The target was bacterial translation initiation factor IF-1.

Target sequence: MCWSDLGAPLLLRTRRHPPTLRPVSKDDHIEFDGVVIEVLTGGMFRVKIDDDHSVIAHLAGKMRKFRIKVVLGDRVKVAVSPYDPNRGRIIYRVR

Starting nanobody, numbered sequentially along the chain: QVQLVETGGGLVQAGGSLRLSCAASGRTISTYWMAWFRQAPGTEREFVALITVRGRAHYADSVKGRFVISRDNDKNMAYLQMNSLKSEDTAIYYCGAAPVGKYPPPGEDSGEAYWGQGTQVTVSS

This is the structural model for those sequences.
Amino acid sequence: MCWSDLGAPLLLRTRRHPPTLRPVSKDDHIEFDGVVIEVLTGGMFRVKIDDDHSVIAHLAGKMRKFRIKVVLGDRVKVAVSPYDPNRGRIIYRVR
Amino acid sequence: QVQLVETGGGLVQAGGSLRLSCAASGRTISTYWMAWFRQAPGTEREFVALITVRGRAHYADSVKGRFVISRDNDKNMAYLQMNSLKSEDTAIYYCGAAPVGKYPPPGEDSGEAYWGQGTQVTVSS
């Protein structure tokens, strides 16, 4: 079995693993509510999901397209792949 | 290093139930998401269920209300209770573990996800 490398910066790469790992649909992401606890460089944010879990997230393209801003302390919804619990996309700001 | 071994697969009649087990060794799973994925012949691997460190469960739409994921950190086990099985559930089921960070570093991966070898579930009509 072969893998397709997902999320490579510039190129799609084949990984050598028995099963295929890739996002296929919205069913391959999990939405969490969280709070922005840190604003990072490069348009990234740290979002606290719970006491033992935070994610490094960027704004989803829709939010950037509509120029929605996110600041420290905002409550947000983050999409997280089941394959990487520590990274995500902020998909909207709650209120 | 985490090693994962799935057991509990087998042949079952439609409408029946099976319980899959995932035994982890090498490290405690207490700081890991535990997940189940499945792959039928000629299809792509699909997400089935995930349970967070704190015990919150998430399911694919195709299995909601029929499957229940659980974990027992003291035994270093994860489980998938599969009820009301359908022929469409026939697949190899894989257990996965991914490490969760309280404050993951911004420029570094969270760590490598681990996978088991899979266990066959066959649902006959």

All structures and outcomes were computed predictions, and nothing was measured in the lab.

## Trial 1: D109->N

D109, in the binder's CDR3, had no lasting contact with the target. Predicted binding by the D109->N variant resembled that of the parent, here the starting design, which was retained. Asparagine also stayed clear of the target, so the lost charge probably mattered little.

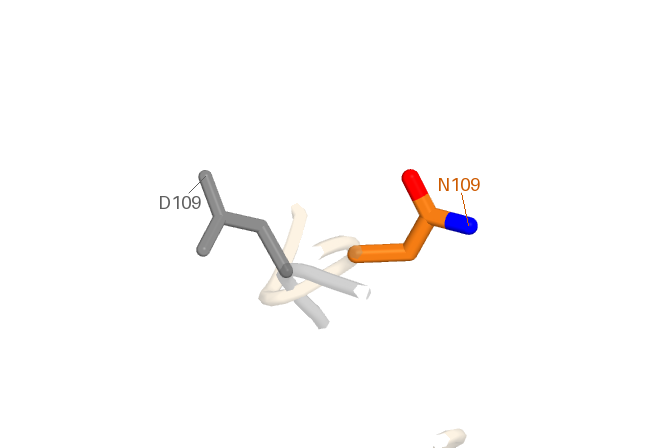
D109->N, with the old side chain gray and the new one orange; target residues, blue in close-ups, are too distant to appear. The close-ups each come from a single predicted structure, whose polar contacts are dashed; the text follows the consensus of the predictions, so the two can differ.

## Trial 2: V100->L and Y103->R

In CDR3, V100 lay against target H53 and P85, and Y103 against target R46. Introduced into the parent, V100->L and Y103->R produced a predicted loss in binding and were dropped. The binder shifted, and L100 kept only H53. R103 formed a salt bridge with target E38 but sat near the positive R46. Either substitution could have been responsible.

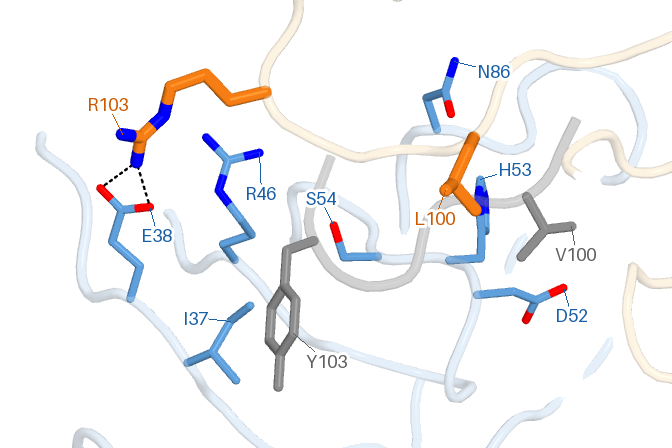
V100->L and Y103->R, with target E38, R46 and H53.

## Trial 3: V100->Y and P104->V

This trial paired V100->Y, at the contact with target H53 and P85, with P104->V. The CDR3 proline touched target S54 and N86, and its backbone hydrogen-bonded to R46. The model said the pair weakened the interface, and it was discarded. The pose moved, Y100 lost P85, and V104 kept only the backbone bond. Poorer packing at either position may have contributed.

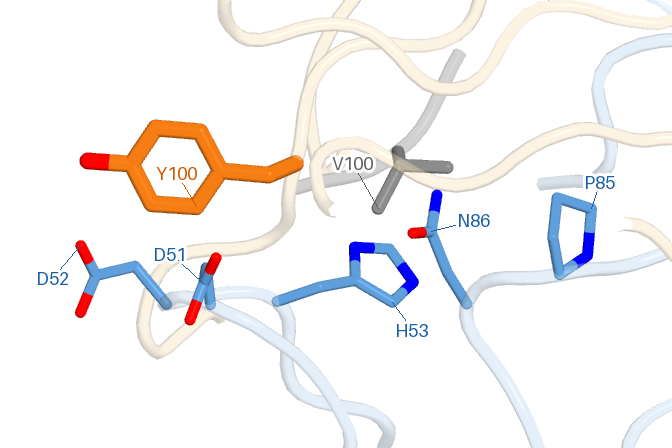
V100->Y, with target H53, P85 and N86.

## Trial 4: S110->Y

S110 in CDR3 hydrogen-bonded to target D84 and N86. Computed binding by the S110->Y variant matched that of the parent, so serine stayed. Tyrosine rested against N86 without those bonds, suggesting that they were dispensable.

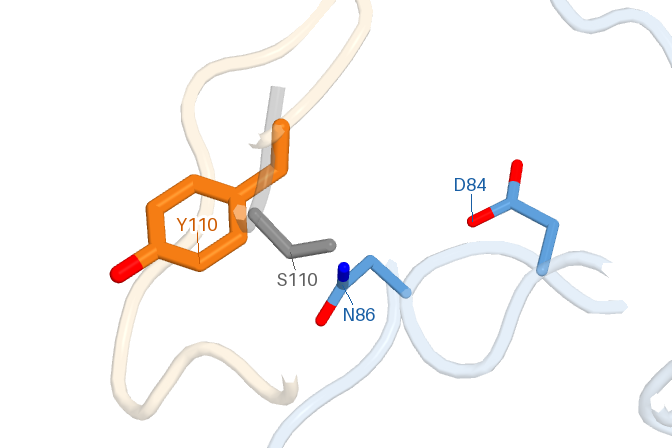
S110->Y, with target D84 and N86.

## Trial 5: G101->K and D109->N

The backbone of G101 in CDR3 hydrogen-bonded to target N86 and to the backbone of S54, while D109 lay off the interface. Introduced into the parent, G101->K and D109->N produced a predicted gain in binding, and the variant became the parent. K101 kept the bonds and added packing against N86, while binder P104 reached target I56. N109 still touched nothing. Since D109->N alone had been neutral, G101->K was the likelier cause, perhaps because replacing a flexible glycine steadied the loop.

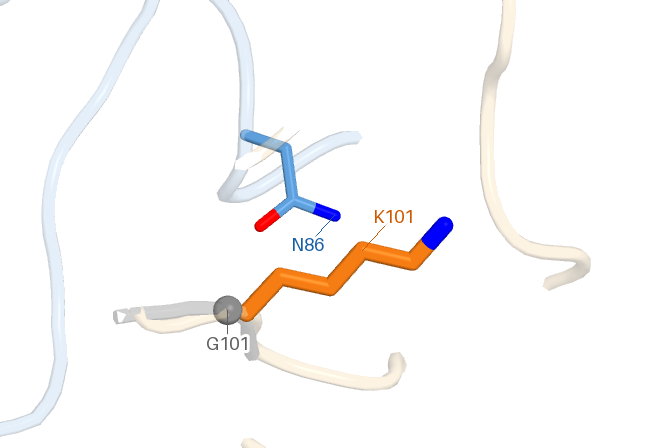
G101->K, with target N86.

## Trial 6: L50->W and S110->F

L50 in CDR2 sat against target I30 and P82, and S110 hydrogen-bonded to target D84. According to the model, L50->W with S110->F weakened the interface, so neither was kept. W50 extended its contacts to target F32, V80 and S81, while F110 only grazed D84. Tyrosine had been tolerated at 110, which cast some suspicion on the bulky tryptophan, but the two were not separated.

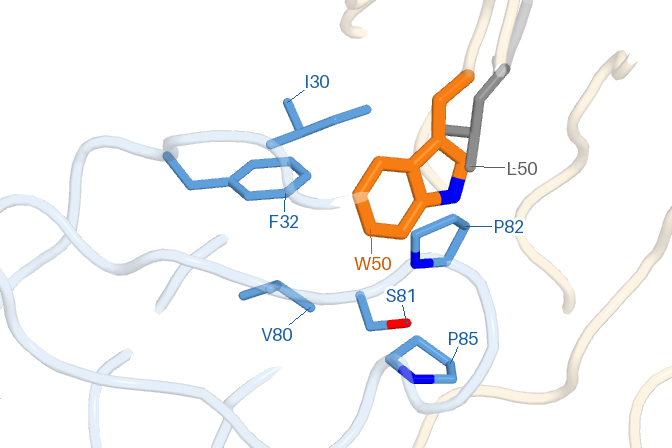
L50->W, with target I30, F32, V80, S81 and P82.

## Trial 7: A98->W

A98, near the start of CDR3, touched target P85. Predicted binding by the A98->W variant trailed that of the parent, and alanine stayed. W98 reached target Y83 as well as P85, but binder framework residues F37 and W115 lost their contacts with P82 and Y83, respectively. In this setting, the large ring seemed to displace existing packing.

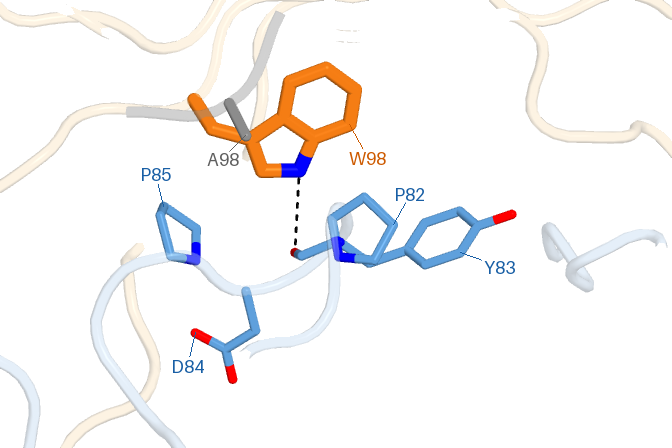
A98->W, with target P82, Y83, D84 and P85.

## Trial 8: R54->K and P105->T

R54 in CDR2 formed salt bridges with target D50, D51 and D52, while P105 in CDR3 brushed target I56 and R87. Introduced into the parent, R54->K and P105->T produced no net change in predicted binding and were set aside. In a shifted pose, K54 bridged only to D52 and T105 remained peripheral. Binder P106 gained contact with target M44 and I56, which may have offset the lost bridges.

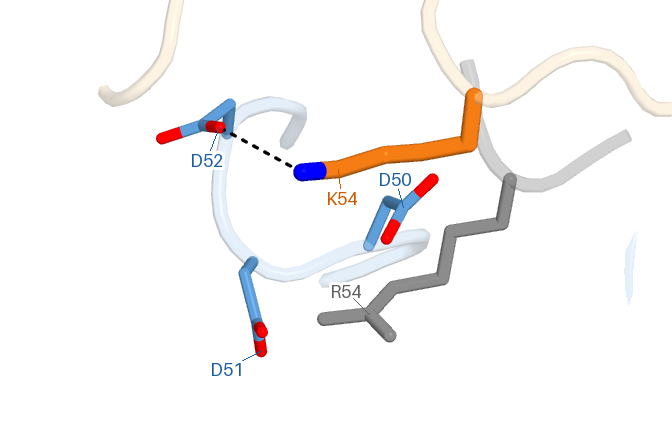
R54->K, with target D50, D51 and D52.

## Trial 9: L50->Y and P106->E

L50 touched target I30 and P82, and the backbone of CDR3 residue P106 hydrogen-bonded to target R87. The model said L50->Y with P106->E left the interface about as strong, and the parent was retained. The binder moved, and Y50 kept the leucine's contacts while hydrogen-bonding to the backbone of target D28 and I30. E106 met target L40 and I56 but approached the negative E38. Gains and penalties may have cancelled.

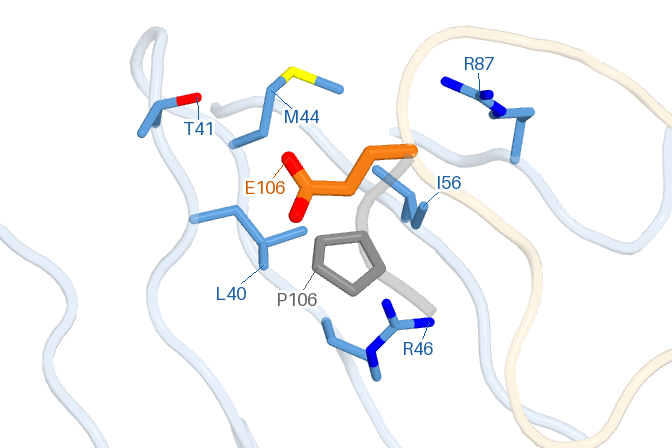
P106->E, with target L40, I56 and R87.

## Trial 10: K101->T

K101 leaned on target N86 and made backbone hydrogen bonds to S54 and N86. Computed binding by the K101->T variant resembled that of the parent, so lysine stayed. T101 kept only the bond to N86, while binder K102 gained one to the backbone of target D51. Lysine's charge and length thus appeared unnecessary, consistent with the earlier gain having come from replacing glycine.

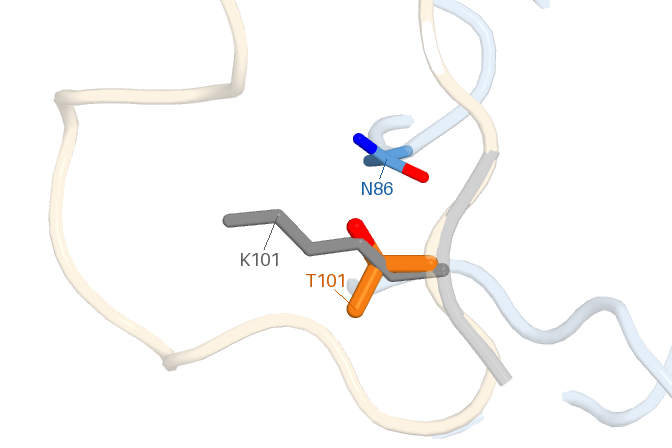
K101->T, with target N86 and the old binder laid onto the new pose.

## Trial 11: V100->E and Y103->S

V100 contacted target H53 and P85, and Y103 lay along target R46. Introduced into the parent, V100->E and Y103->S made no net difference to predicted binding and were not adopted. The pose shifted, E100 touched only H53, and S103 hardly reached R46. The contacts did not explain this tolerance, but it argued against the loss of P85 alone accounting for trials 2 and 3.

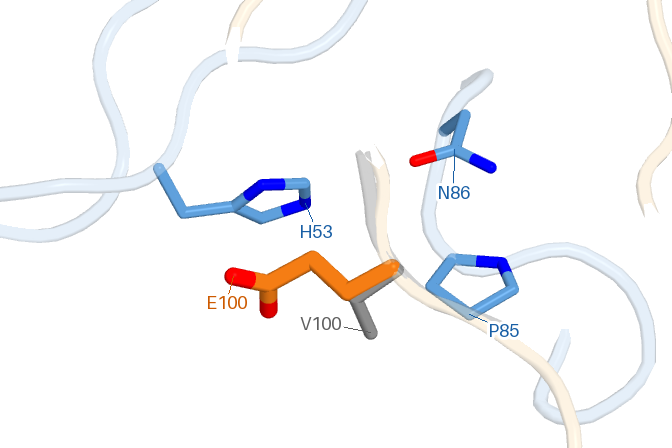
V100->E, with target H53, P85 and N86 and the old binder laid onto the new pose.

## Trial 12: R54->Y and E108->F

R54 paired with the target's acidic D50, D51 and D52, while E108 in CDR3 skimmed target R87. The model said R54->Y with E108->F weakened the interface severely, and the pair was rejected. The variant could not be placed reliably on the target, so its contacts were unknown. Putting aromatic rings beside charged target residues may have been costly at either site.

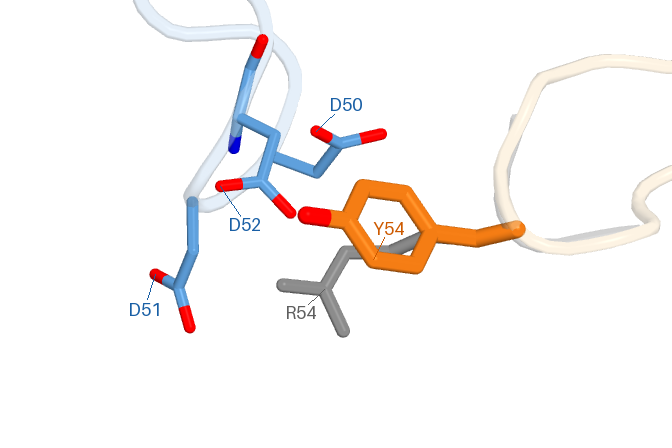
R54->Y laid onto the parent's pose, with target D50, D51 and D52.

## Trial 13: A98->W and A113->Y

A98 touched target P85, and A113, late in CDR3, lightly touched target Y83. Predicted binding by the variant with A98->W and A113->Y surpassed that of the parent, which it replaced. In a shifted pose, both rings lay against P85. W98 also hydrogen-bonded to target N86, and Y113 to the backbone of P82. Binder W33 gained target I49, and binder F47 gained Y83.

A98->W alone had lowered predicted binding in this same parent, so the tyrosine made the difference. It may have helped the tryptophan settle differently or been favorable by itself, as it was never tried alone.

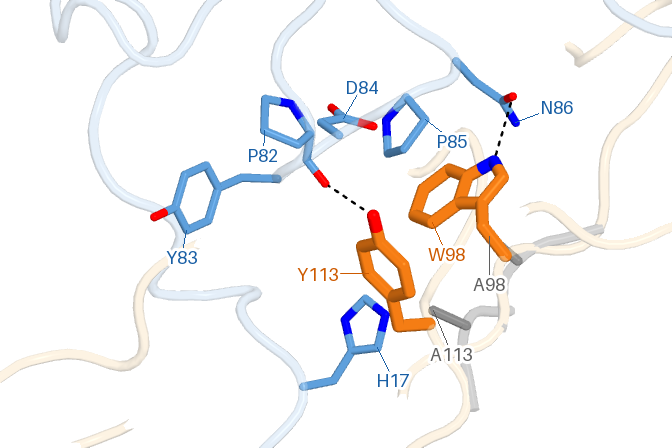
A98->W and A113->Y, with target P82, Y83, P85 and N86 and the old binder laid onto the new pose.

## Trial 14: P104->L

P104 touched target S54 and N86 and made a backbone hydrogen bond to R46. Introduced into the parent, P104->L produced a predicted gain in binding and was carried forward. L104 kept that bond and nestled against target I56 and N86. Binder K101 and Y103 gained hydrogen bonds to target H53 and R46, respectively. Leucine's reach, greater than that of proline or valine, probably suited the hydrophobic I56.

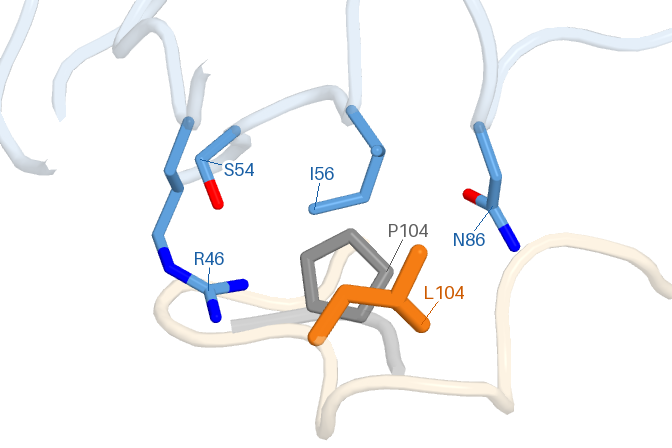
P104->L, with target R46, S54, I56 and N86.

## Trial 15: K101->L and L104->F

The backbone of K101 hydrogen-bonded to target H53 and S54, while L104 contacted target R46, I56 and N86. The model said K101->L with L104->F left the interface essentially intact, and the parent stood. Both new residues reproduced the old contacts. This fitted a mainly backbone role for 101 and room for a sizeable hydrophobic side chain at 104.

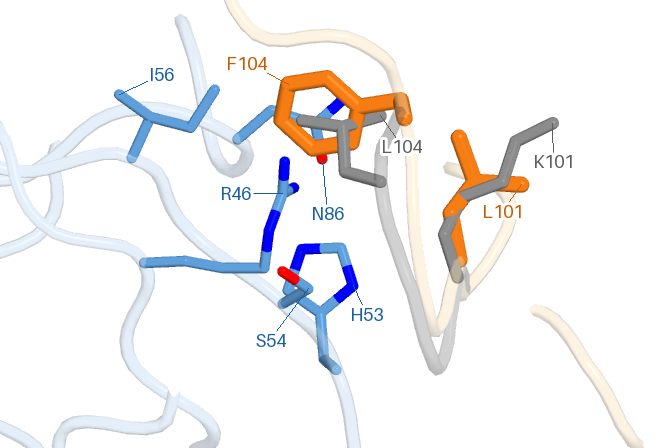
K101->L and L104->F, with target H53, S54, I56 and N86 and the old binder laid onto the new pose.

## Trial 16: R54->S and S110->R

In this parent, R54 formed a salt bridge with target D51, and S110 only brushed target D84 and N86. Computed binding by the variant with R54->S and S110->R was comparable to that of the parent, which was kept. S54 hydrogen-bonded to D51 through both side chain and backbone, while R110 made no persistent contact. A neutral hydrogen-bond donor could apparently stand in for the charge at 54.

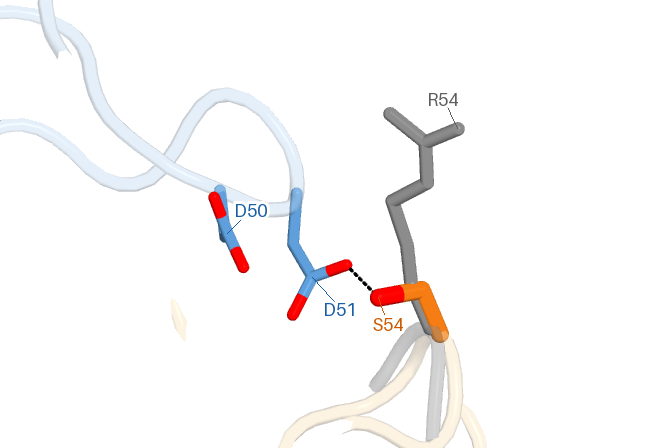
R54->S, with target D50 and D51 and the old binder laid onto the new pose.

## Trial 17: V100->I

V100 now rested against target H53 alone. Introduced into the parent, V100->I produced a predicted loss in binding, so valine stayed. I100 touched target D52 as well, but binder K101 lost its bond to H53 and L104 lost contact with target N86. The extra hydrophobic bulk may have nudged the loop out of place.

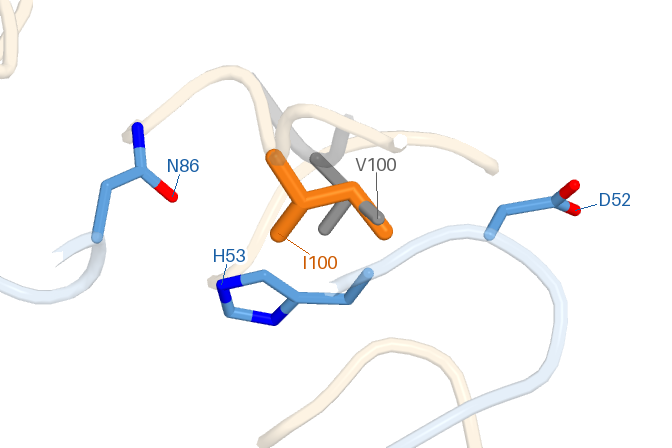
V100->I, with target D52, H53 and N86 and the old binder laid onto the new pose.

## Trial 18: Y103->R

Y103 lay against target R46 and hydrogen-bonded to it. The model said Y103->R left the strength of the interface about the same, and tyrosine was retained. R103 formed a salt bridge with target E38 while still touching the like-charged R46, so attraction and repulsion may have balanced. This hinted that V100->L had caused the loss in trial 2, although the parent differed.

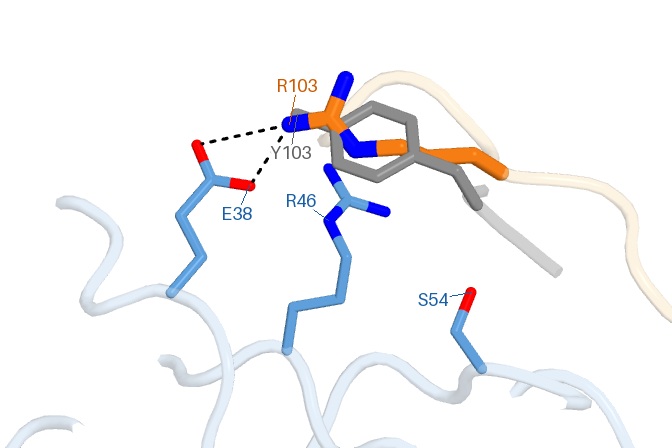
Y103->R, with target E38 and R46 and the old binder laid onto the new pose.

## The final design

The best design was the trial 14 variant, carrying A98->W, G101->K, P104->L, D109->N and A113->Y. It was predicted to bind far better than the starting nanobody, with a confidently modelled interface.

Final sequence: QVQLVETGGGLVQAGGSLRLSCAASGRTISTYWMAWFRQAPGTEREFVALITVRGRAHYADSVKGRFVISRDNDKNMAYLQMNSLKSEDTAIYYCGAWPVKKYLPPGENSGEYYWGQGTQVTVSS

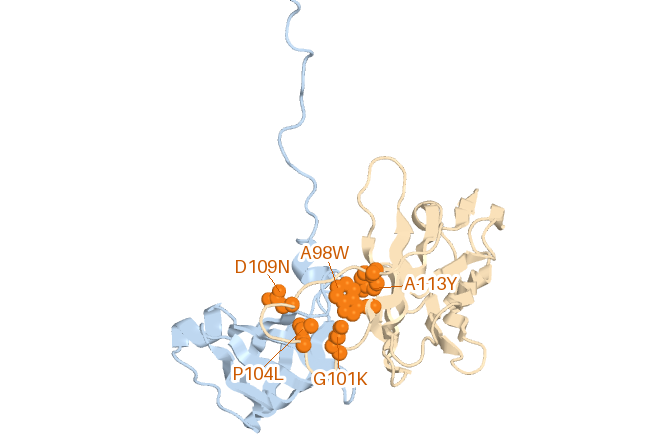
The whole final complex, with the target pale blue, the binder pale orange and the substituted side chains as orange spheres.

## What the target wanted

The predictions favored aromatic cover over the target loop from P82 to N86, supplied by binder W33, F37 and F47 and the W98 and Y113 pair. Binder W33, L50, T52 and H58 covered the hydrophobic patch at target I30 and F32. Along target H53 and S54, CDR3 held on largely through backbone hydrogen bonds, with lysine, threonine or leucine all acceptable at 101. Leucine or phenylalanine suited 104, beside target I56, and tyrosine or arginine suited 103, beside target R46. Position 54 accepted arginine, lysine or serine facing the target's aspartates, while 109 and 110 appeared to contribute little.

The predictions disfavored W98 without Y113, and hydrophobic residues larger than valine at 100, though only isoleucine was tested there alone. L50->W with S110->F was also a combination to avoid, as was R54->Y with E108->F above all. Added contacts were no guarantee of better predicted binding, especially when neighboring residues lost theirs.